The target was the bacterial UPF0250 protein BJN45_02125: MASYKDTLLEFPCDFPLKIMGKAHDELAQVVLTIVTRHAPDFDGASMEMRASSGGNYLSLTCTVVATSKPQLDALYTDLTAHPLVKVVL

The starting binder was an antibody Fv with heavy and light variable domains: VH: QVQLVQSGAEVKKPGASVKVSCKASGYTFTRSFINWVRQAPGQGLEWMGEIYVEYGVPYYDEKFQGRVTMTRDTSISTAYMELSRLRSDDTAVYYCARDDFDDGDGFDYWGQGTTVTVSS VL: DIQMTQSPSFLSASVGDRVTITCRASQSISSNLAWYQQKPEKAPKRLIYKASNLDSGVPSRFSGSGSGTEFTLTISSLQPEDFATYYCQQDLTLVQTFGQGTKLEIK

Here is the predicted structure of the unmutated complex.
């Protein structure tokens, strides 16, 4: 179980954010908007997207260049505040 | 043959805590959320929160934030809901319910319910 | 939070009647709506998921329709075992919400 708050990180680093929500047409765009706000160098084309086998859930992986713990804190805060985002790992 | 079996009825005094268990069988426990829903006598269903079983990550409705703790033990396929600082309006039947990642929307299987009575 | 409003809150009907229960969401939930039946002293039982899909083992007299903000549950020919309380639920968002319920009574 990965949590950046319990891990000693050296910055800058590539940090894989995993986001999960109910399948919804706008989820990817919502996540992309939030991620690029805090990591403007993130390439949206690199976002990985997987559906559950029944299609009920969507899992997104955004590998960002994390530059500090405050940046990650702000990113997690904004992601978890959005109603379509169920879990940020 | 999916089944959720809950712990037995509880009678508590105001200010106490209660911990309800929910044992799951017949499916892959870690590929689900367990939700907790309560129902006061004569009232409707009230969602309390959920836990992502694999990672043990809970989310609580704002109404219960600070009083509720949802946990699980994957080695015995059991989820727990603990409610603290009980008051008389916490008297209700408490249900656990499965939201499986791979099967349909909503809660397809429910526990039998656990009656919690809070009285002075 | 998304509010779910059911109507009517109480419905009195006879065996053989066609009944319709409605559920309105305060904002669009697409088709992320489930319907539950609850009999006295029992846990709720899912009837319908994704607004219109009949759960396994649910009689074909039950049907669901709608998307966005307006949803209906229809029982085409009411049977004695259908007298119960019915709930809708949205599960699009992290915070999930139930309608207040519709109690269906024998006339």
């Amino acid at each position: 179980m990965a949590s950046y708050k319990d891990t000693l990180l050296e910055f800058p680093c590539d940090f894989p954010l995993k986001i999960m929500g109910k399948a919804h047409d706008e989820l990817a765009q919502v996540v992309l908007t939030i991620v690029t706000r805090h990591a403007p160098d993130f390439d949206g084309a690199s976002m990985e997207m997987r559906a559950s086998s029944g299609g009920n859930y969507l899992s997104l992986t955004c590998t960002v260049v994390a530059t500090s713990k405050p940046q990650l804190d702000a990113l997690y805060t904004d992601l978890t505040a959005h109603p379509l985002v169920k879990v940020v790992l | 043959q999916v089944q959720l079996v809950q712990s037995g009825a509880e009678v508590k005094k105001p200010g106490a805590s209660v911990k309800v268990s929910c044992k799951a069988s017949g499916y892959t426990f870690t590929r689900s959320f367990i939700n907790w829903v309560r129902q006061a006598p004569g009232q409707g269903l009230e969602w309390m929160g959920e836990i992502y079983v694999e990672y043990g990550v809970p989310y609580y409705d704002e109404k219960f934030q600070g009083r509720v703790t949802m946990t699980r033990d994957t080695s015995i396929s059991t989820a727990y809901m603990e409610l603290s600082r009980l008051r008389s309006d916490d008297t209700a039947v408490y249900y656990c319910a499965r939201d499986d990642f791979d099967d349909g929307d909503g809660f397809d299987y429910w526990g039998q319910g656990t009656t919690v009575t809070v009285s002075s | 939070d998304i509010q779910m409003t059911q109507s009517p809150s109480f419905l009195s009907a006879s065996v053989g009647d066609r009944v319709t229960i409605t559920c309105r969401a305060s904002q669009s939930i697409s088709s992320n709506l489930a319907w539950y039946q609850q009999k006295p002293e029992k846990a709720p039982k899912r009837l319908i998921y994704k607004a219109s899909n009949l759960d396994s083992g649910v009689p074909s007299r039950f049907s669901g329709s709608g998307s966005g903000t307006e949803f209906t549950l229809t029982i085409s020919s009411l049977q004695p075992e259908d007298f119960a309380t019915y709930y809708c639920q949205q599960d699009l968002t992290l915070v999930q919400t139930f309608g207040q319920g519709t109690k269906l009574e024998i006339k």

The site combined strand residues of the target, including M20, K22, Y57, K86 and V87, with loops around its S53 and P83. The heavy chain lay across the strands and the S53 loop, while the light chain met target K22, H24, K86 and the P83 loop. Numbering is sequential along each chain and follows no antibody convention.

Every structure and binding outcome described here was computed rather than measured. Each step was compared with the parent, the best design up to that point.

## Step 1: Heavy 101 and 104

The heavy mutations F to H at position 101 and G to Y at position 104 seemed to leave predicted affinity lower. In the parent, F101 lay against target M20 and Y57, and the G104 backbone hydrogen-bonded to target N56. The variant could not be placed reliably on the target. A more polar ring or the loss of glycine's flexibility may have been responsible.

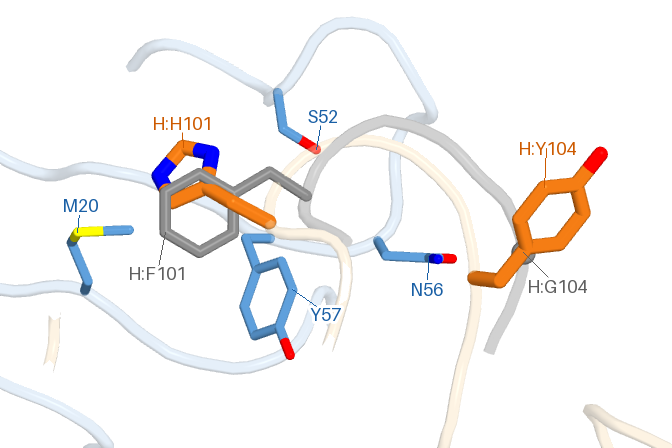
Heavy F to H at position 101 and G to Y at position 104, with old side chains gray, new ones orange, and target M20, S52, N56 and Y57 blue. Here and below, any dashes link polar atoms that lie close in one sampled model; the discussion ignores those that don't recur across predictions.

## Step 2: Heavy 55 and light 92

Y to W at heavy position 55 was evaluated with L to D at light position 92, and the prediction was strongly unfavorable. Y55 had rested on target L89, and L92 on target H24 and L84. No dependable bound structure emerged. Both enlarging the ring and putting a charge beside a leucine could have disturbed hydrophobic packing.

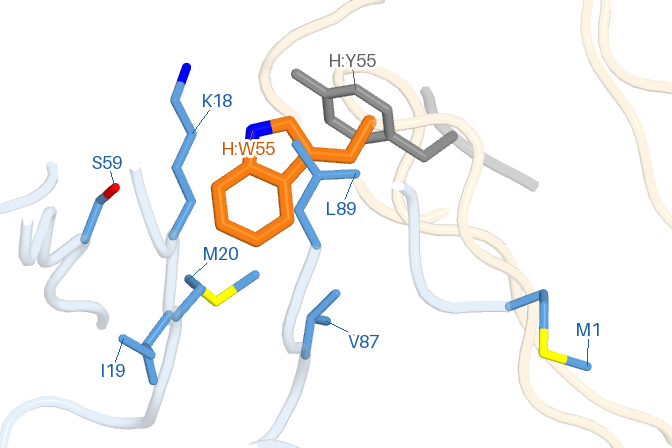
Heavy Y to W at position 55, with target residues including M20, V87 and L89.

## Step 3: Heavy 105 and light 96

What D to S at heavy position 105 and Q to I at light position 96 produced was essentially unaltered predicted binding. Serine gave up the salt bridge to target K22, and isoleucine lost a glancing contact with target K86. The bridge thus appeared dispensable, perhaps because pairing charges also costs them their hydration. The parent was retained.

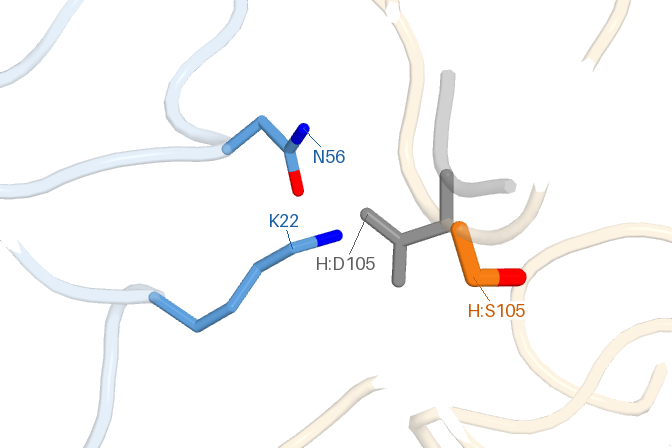
Heavy D to S at position 105, with target K22 and N56.

## Step 4: Heavy 101

For F to Y at heavy position 101, the computed verdict was an improved binder. Tyrosine preserved the packing against target M20 and Y57 and the backbone hydrogen bond to target S52, and now also packed against that serine. Nearby, heavy D105 gained packing with target N56, while heavy D102 lost a bond to the target S53 backbone. A ring with a polar tip plausibly suited this boundary between hydrophobic strand and polar loop. The mutation was carried forward.

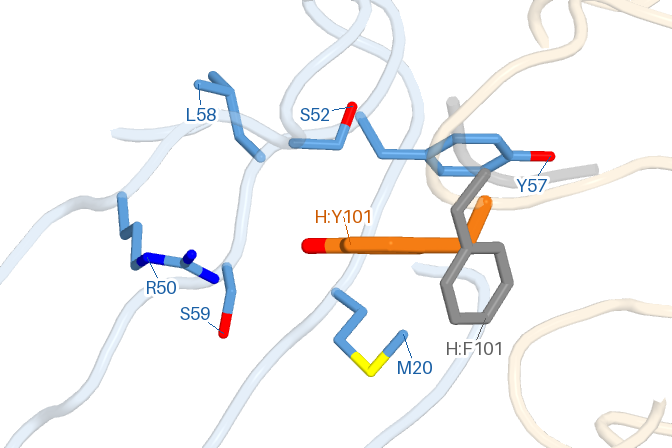
Heavy F to Y at position 101, with target residues including M20, S52 and Y57.

## Step 5: Heavy 103

The variant with D to T at heavy position 103 roughly kept its predicted affinity. Aspartate had only grazed target S53, and threonine made no lasting contact, so there seemed little to lose. The mutation was not adopted.

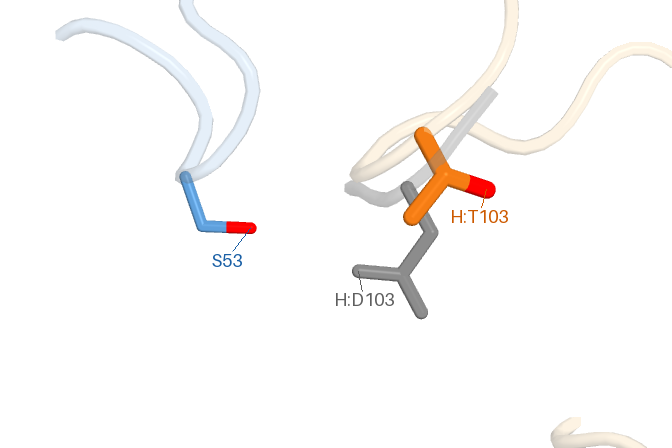
Heavy D to T at position 103, with target S53.

## Step 6: Heavy 55 and 99

The heavy mutations Y to F at position 55 and D to E at position 99 appeared to lower modelled affinity. Phenylalanine still met target L89. Glutamate kept the hydrogen bond to target Y57 and added a salt bridge to target K86, but no longer packed against Y57. Heavy Y101 also lost its backbone bond to target S52, suggesting that the longer acid shifted the loop, although neither mutation was tested alone.

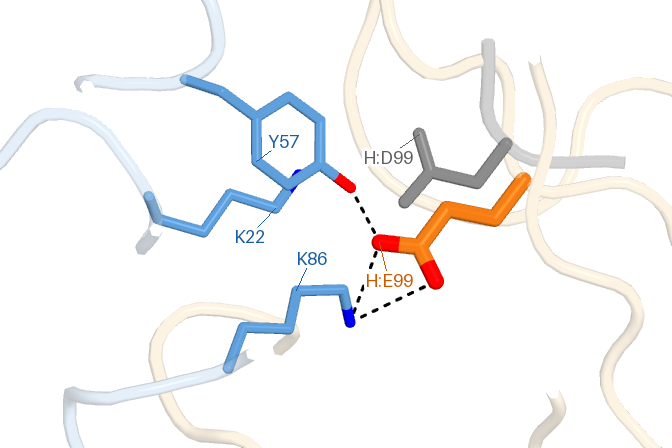
Heavy D to E at position 99, with target K22, Y57 and K86.

## Step 7: Heavy 102 and 104

The heavy mutations D to H at position 102 and G to D at position 104 were assessed together, and the computed call was strongly unfavorable. The parent had used backbone hydrogen bonds here, from D102 to target S53 and G54 and from G104 to target N56. The variant had no trustworthy placement. As in step 1, replacing glycine may have disfavored the loop's bound shape.

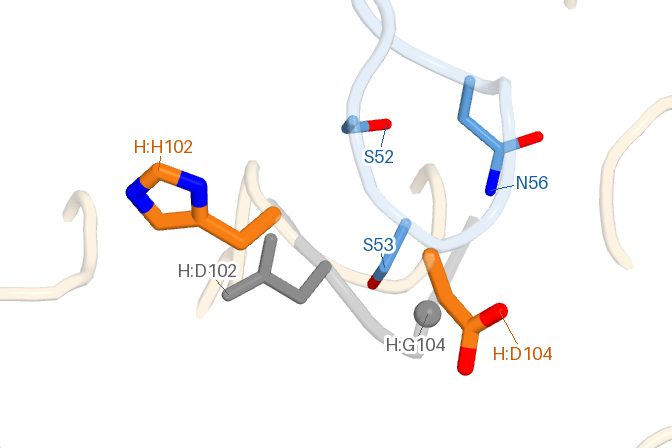
Heavy D to H at position 102 and G to D at position 104, with target S52, S53 and N56.

## Step 8: Light 51 and 96

The light mutations A to G at position 51 and Q to Y at position 96 produced little change in expected binding. Position 51 stayed out of contact. Tyrosine turned a marginal contact with target K86 into a hydrogen bond, but heavy D99 lost its packing against target Y57, possibly offsetting the gain. Neither mutation was kept.

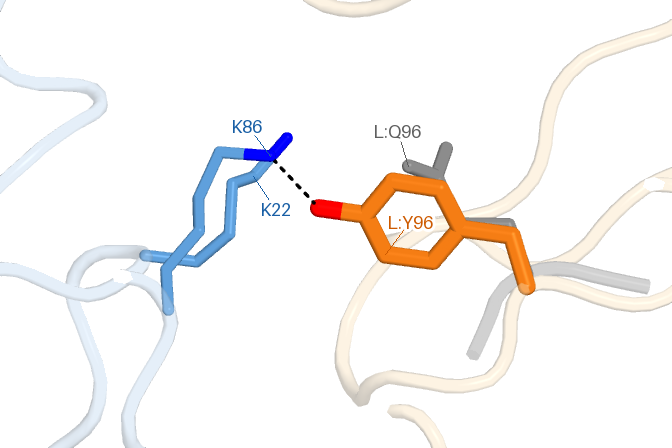
Light Q to Y at position 96, with target K22 and K86.

## Step 9: Heavy 101

For Y to N at heavy position 101, the predicted verdict was a severely impaired binder. Asparagine only brushed target M20, S52 and Y57, all of which tyrosine had covered, and heavy D99 and D105 lost packing too. This single mutation suggested that a small polar group could not substitute for the broad aromatic surface.

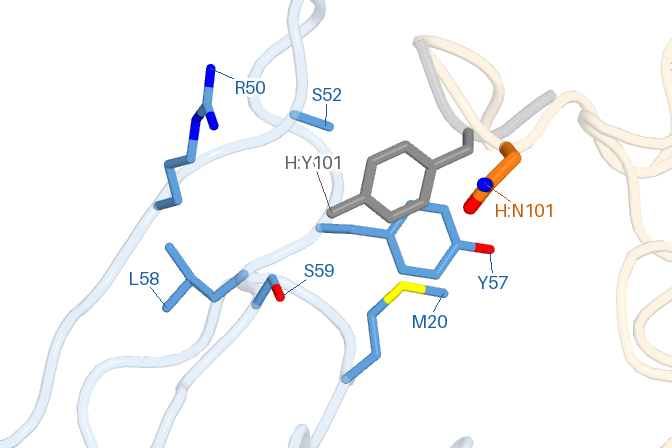
Heavy Y to N at position 101, with target residues including M20, S52 and Y57.

## Step 10: Heavy 31 and 103

The heavy variant with R to W at position 31 and D to E at position 103 lost predicted affinity. Tryptophan removed a positive charge near target R50 but found no stable contact. Position 103 exchanged a slight touch on target S53 for a backbone bond to target N56. Any benefit may have been outweighed as heavy Y101 lost its bond to target S52 and heavy D105 its packing against target N56.

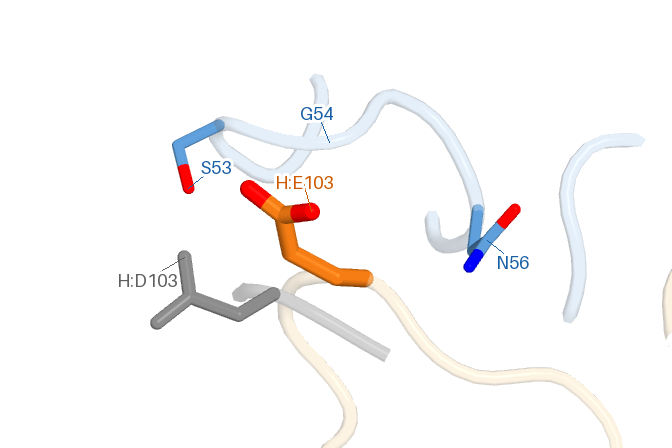
Heavy D to E at position 103, with target S53, G54 and N56.

## Step 11: Heavy 102

Alone, D to H at heavy position 102 seemed to leave predicted affinity lower. Histidine retained the backbone bonds to target S53 and G54 and added a side-chain bond to S53. However, packing was redistributed, with heavy Y52 leaving target M20 and heavy Y101 no longer packing against target S52. Extra hydrogen bonding apparently did not compensate. The larger loss in step 7 pointed to a further cost from mutating heavy G104.

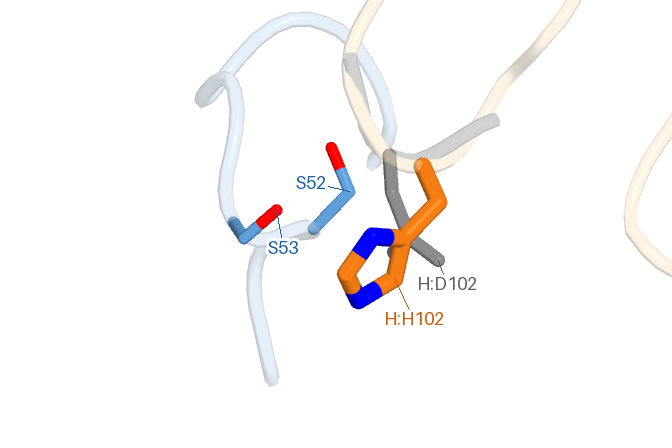
Heavy D to H at position 102, with target S52 and S53.

## Step 12: Heavy 105 and light 95

D to L at heavy position 105 was evaluated with V to P at light position 95, and the prediction was favorable. Leucine surrendered the salt bridge to target K22 and only skimmed target N56, while position 95 had no steady contact before or after.

The gains lay elsewhere. Heavy V57 packed against target V87, and the backbones of heavy D103 and G104 bonded to target N56 and K22, respectively, although heavy Y101 lost its bond to target S52. Leucine may have let the heavy loop resettle, or proline may have stiffened the light loop. Both were carried forward, their contributions unresolved.

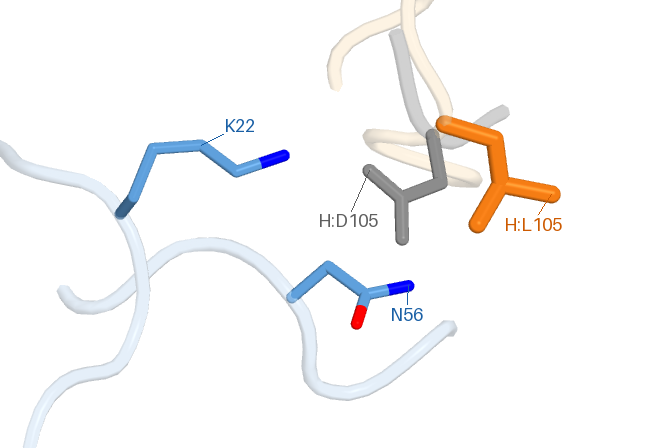
Heavy D to L at position 105, with target K22 and N56.

## Step 13: Light 32 and 94

What the light mutations N to D at position 32 and L to K at position 94 produced was weaker predicted binding. Aspartate converted a faint contact with target K22 into a salt bridge, and lysine added hydrogen bonds to the backbones of target T80 and V85. Yet leucine's packing against target K86 disappeared, as did that of light K50 against target N56. The new polar contacts may not have repaid the lost packing and the cost of desolvation.

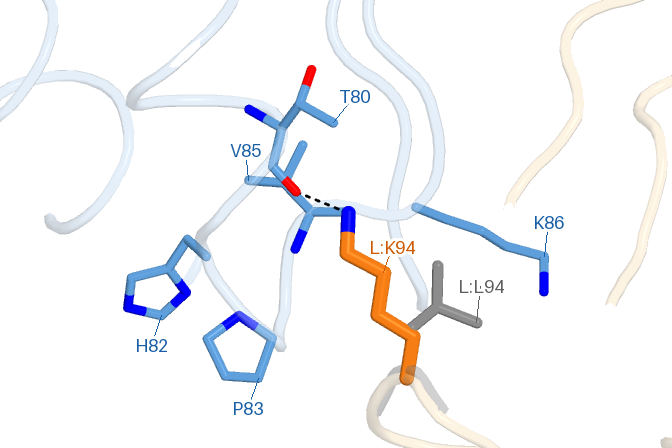
Light L to K at position 94, with target residues including T80, P83, V85 and K86.

## Step 14: Heavy 33 and 103

For the heavy mutations F to L at position 33 and D to Q at position 103, the computed verdict was a much poorer binder. F33 had spanned target Y57, K86 and V87, whereas leucine scarcely reached Y57. Glutamine preserved the backbone bond to target N56, making the missing ring the likelier cause, though it was not isolated.

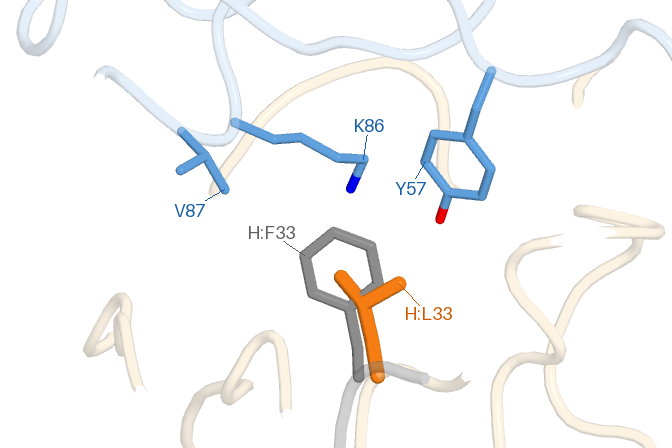
Heavy F to L at position 33, with target Y57, K86 and V87.

## Step 15: Heavy 52 and 53

The heavy variant with Y to F at position 52 and V to A at position 53 kept about the same modelled affinity. The ring stayed against target M20 but lost target V87, and position 53 remained out of contact. The hydroxyl therefore seemed inessential. The parent was unchanged.

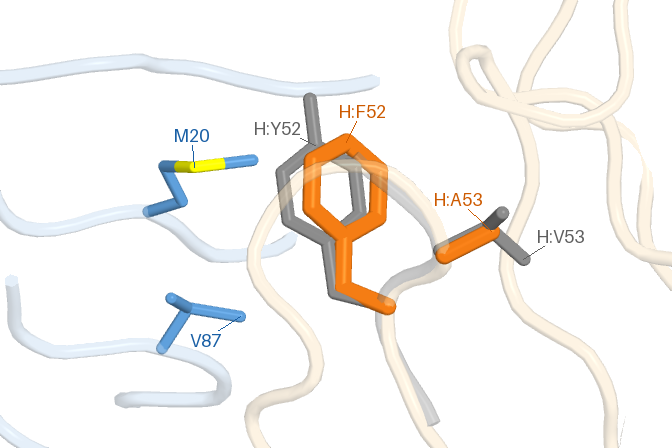
Heavy Y to F at position 52 and V to A at position 53, with target M20 and V87.

## Step 16: Heavy 58 and 99

The heavy mutations P to R at position 58 and D to S at position 99 appeared to leave predicted affinity far lower. Arginine lost proline's slight contact with target M1. Serine lost both the hydrogen bond and the packing with target Y57, and heavy Y101 also stopped packing against that ring. D99 may have helped organize this cluster, although removing proline could also have mattered.

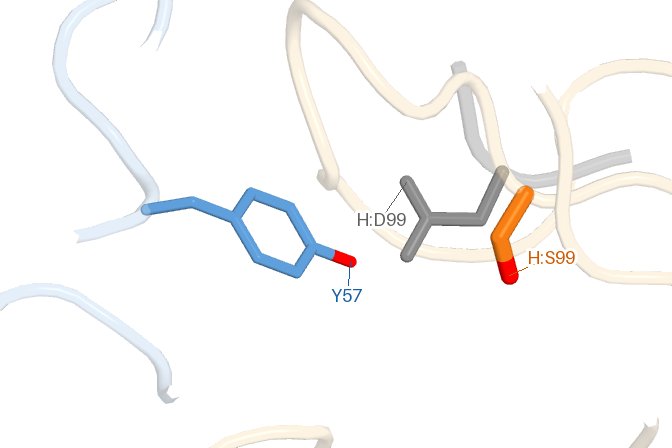
Heavy D to S at position 99, with target Y57.

## Step 17: Heavy 107 and light 29

F to L at heavy position 107 was assessed with I to V at light position 29, and the computed call was favorable. Neither position held a steady target contact before or after, so the contacts did not explain the result. The smaller side chains might have adjusted packing within the antibody. Both were kept.

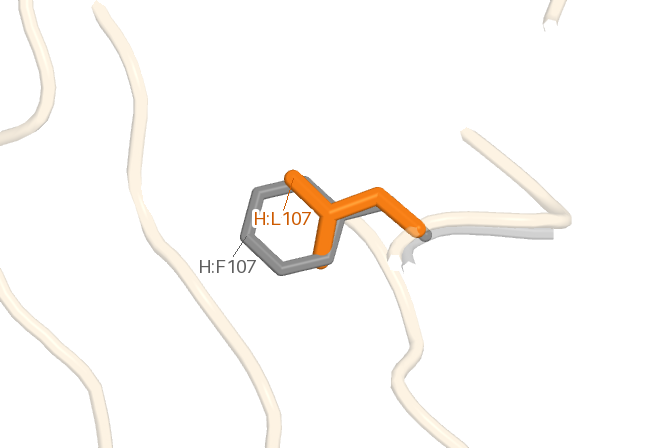
Heavy F to L at position 107, with no target residue close enough to be drawn.

## The resulting design

The best design overall had this sequence: VH: QVQLVQSGAEVKKPGASVKVSCKASGYTFTRSFINWVRQAPGQGLEWMGEIYVEYGVPYYDEKFQGRVTMTRDTSISTAYMELSRLRSDDTAVYYCARDDYDDGLGLDYWGQGTTVTVSS VL: DIQMTQSPSFLSASVGDRVTITCRASQSVSSNLAWYQQKPEKAPKRLIYKASNLDSGVPSRFSGSGSGTEFTLTISSLQPEDFATYYCQQDLTLPQTFGQGTKLEIK

It carried heavy Y101, L105 and L107 with light V29 and P95, and was predicted to bind far better than the start, through a confidently modelled interface.

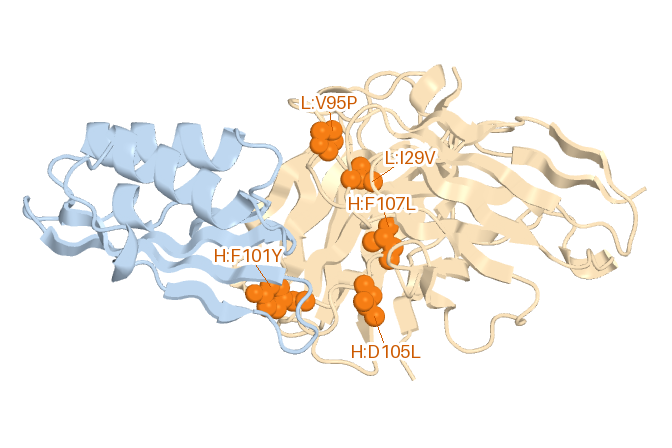
The final complex, with the target pale blue, the binder pale orange, and side chains that differ from the start as orange spheres.

The predictions favored aromatic cover for target M20, Y57 and V87. This came from phenylalanine at heavy 33, tyrosine at heavy 101 and either ring at heavy 52, with the short aspartate at heavy 99 bonding to target Y57. Along the target loop from S53 to N56, they favored backbone hydrogen bonds, with heavy D102 and G104 preserved. Heavy 105 needed no charge.

The favored designs also kept leucines at light 92 and 94, against target L84 and K86, and heavy Y55 against target L89. Salt bridges from heavy E50 to target K86 and light D91 to target K22 persisted, but neither acid was varied.

On this evidence, the changes to avoid were removing the central rings, replacing the loop glycine, resizing heavy D99 and putting charges in place of the light leucines, though most were tested only in pairs. Added hydrogen bonds or salt bridges generally failed to improve predicted binding when existing packing was lost.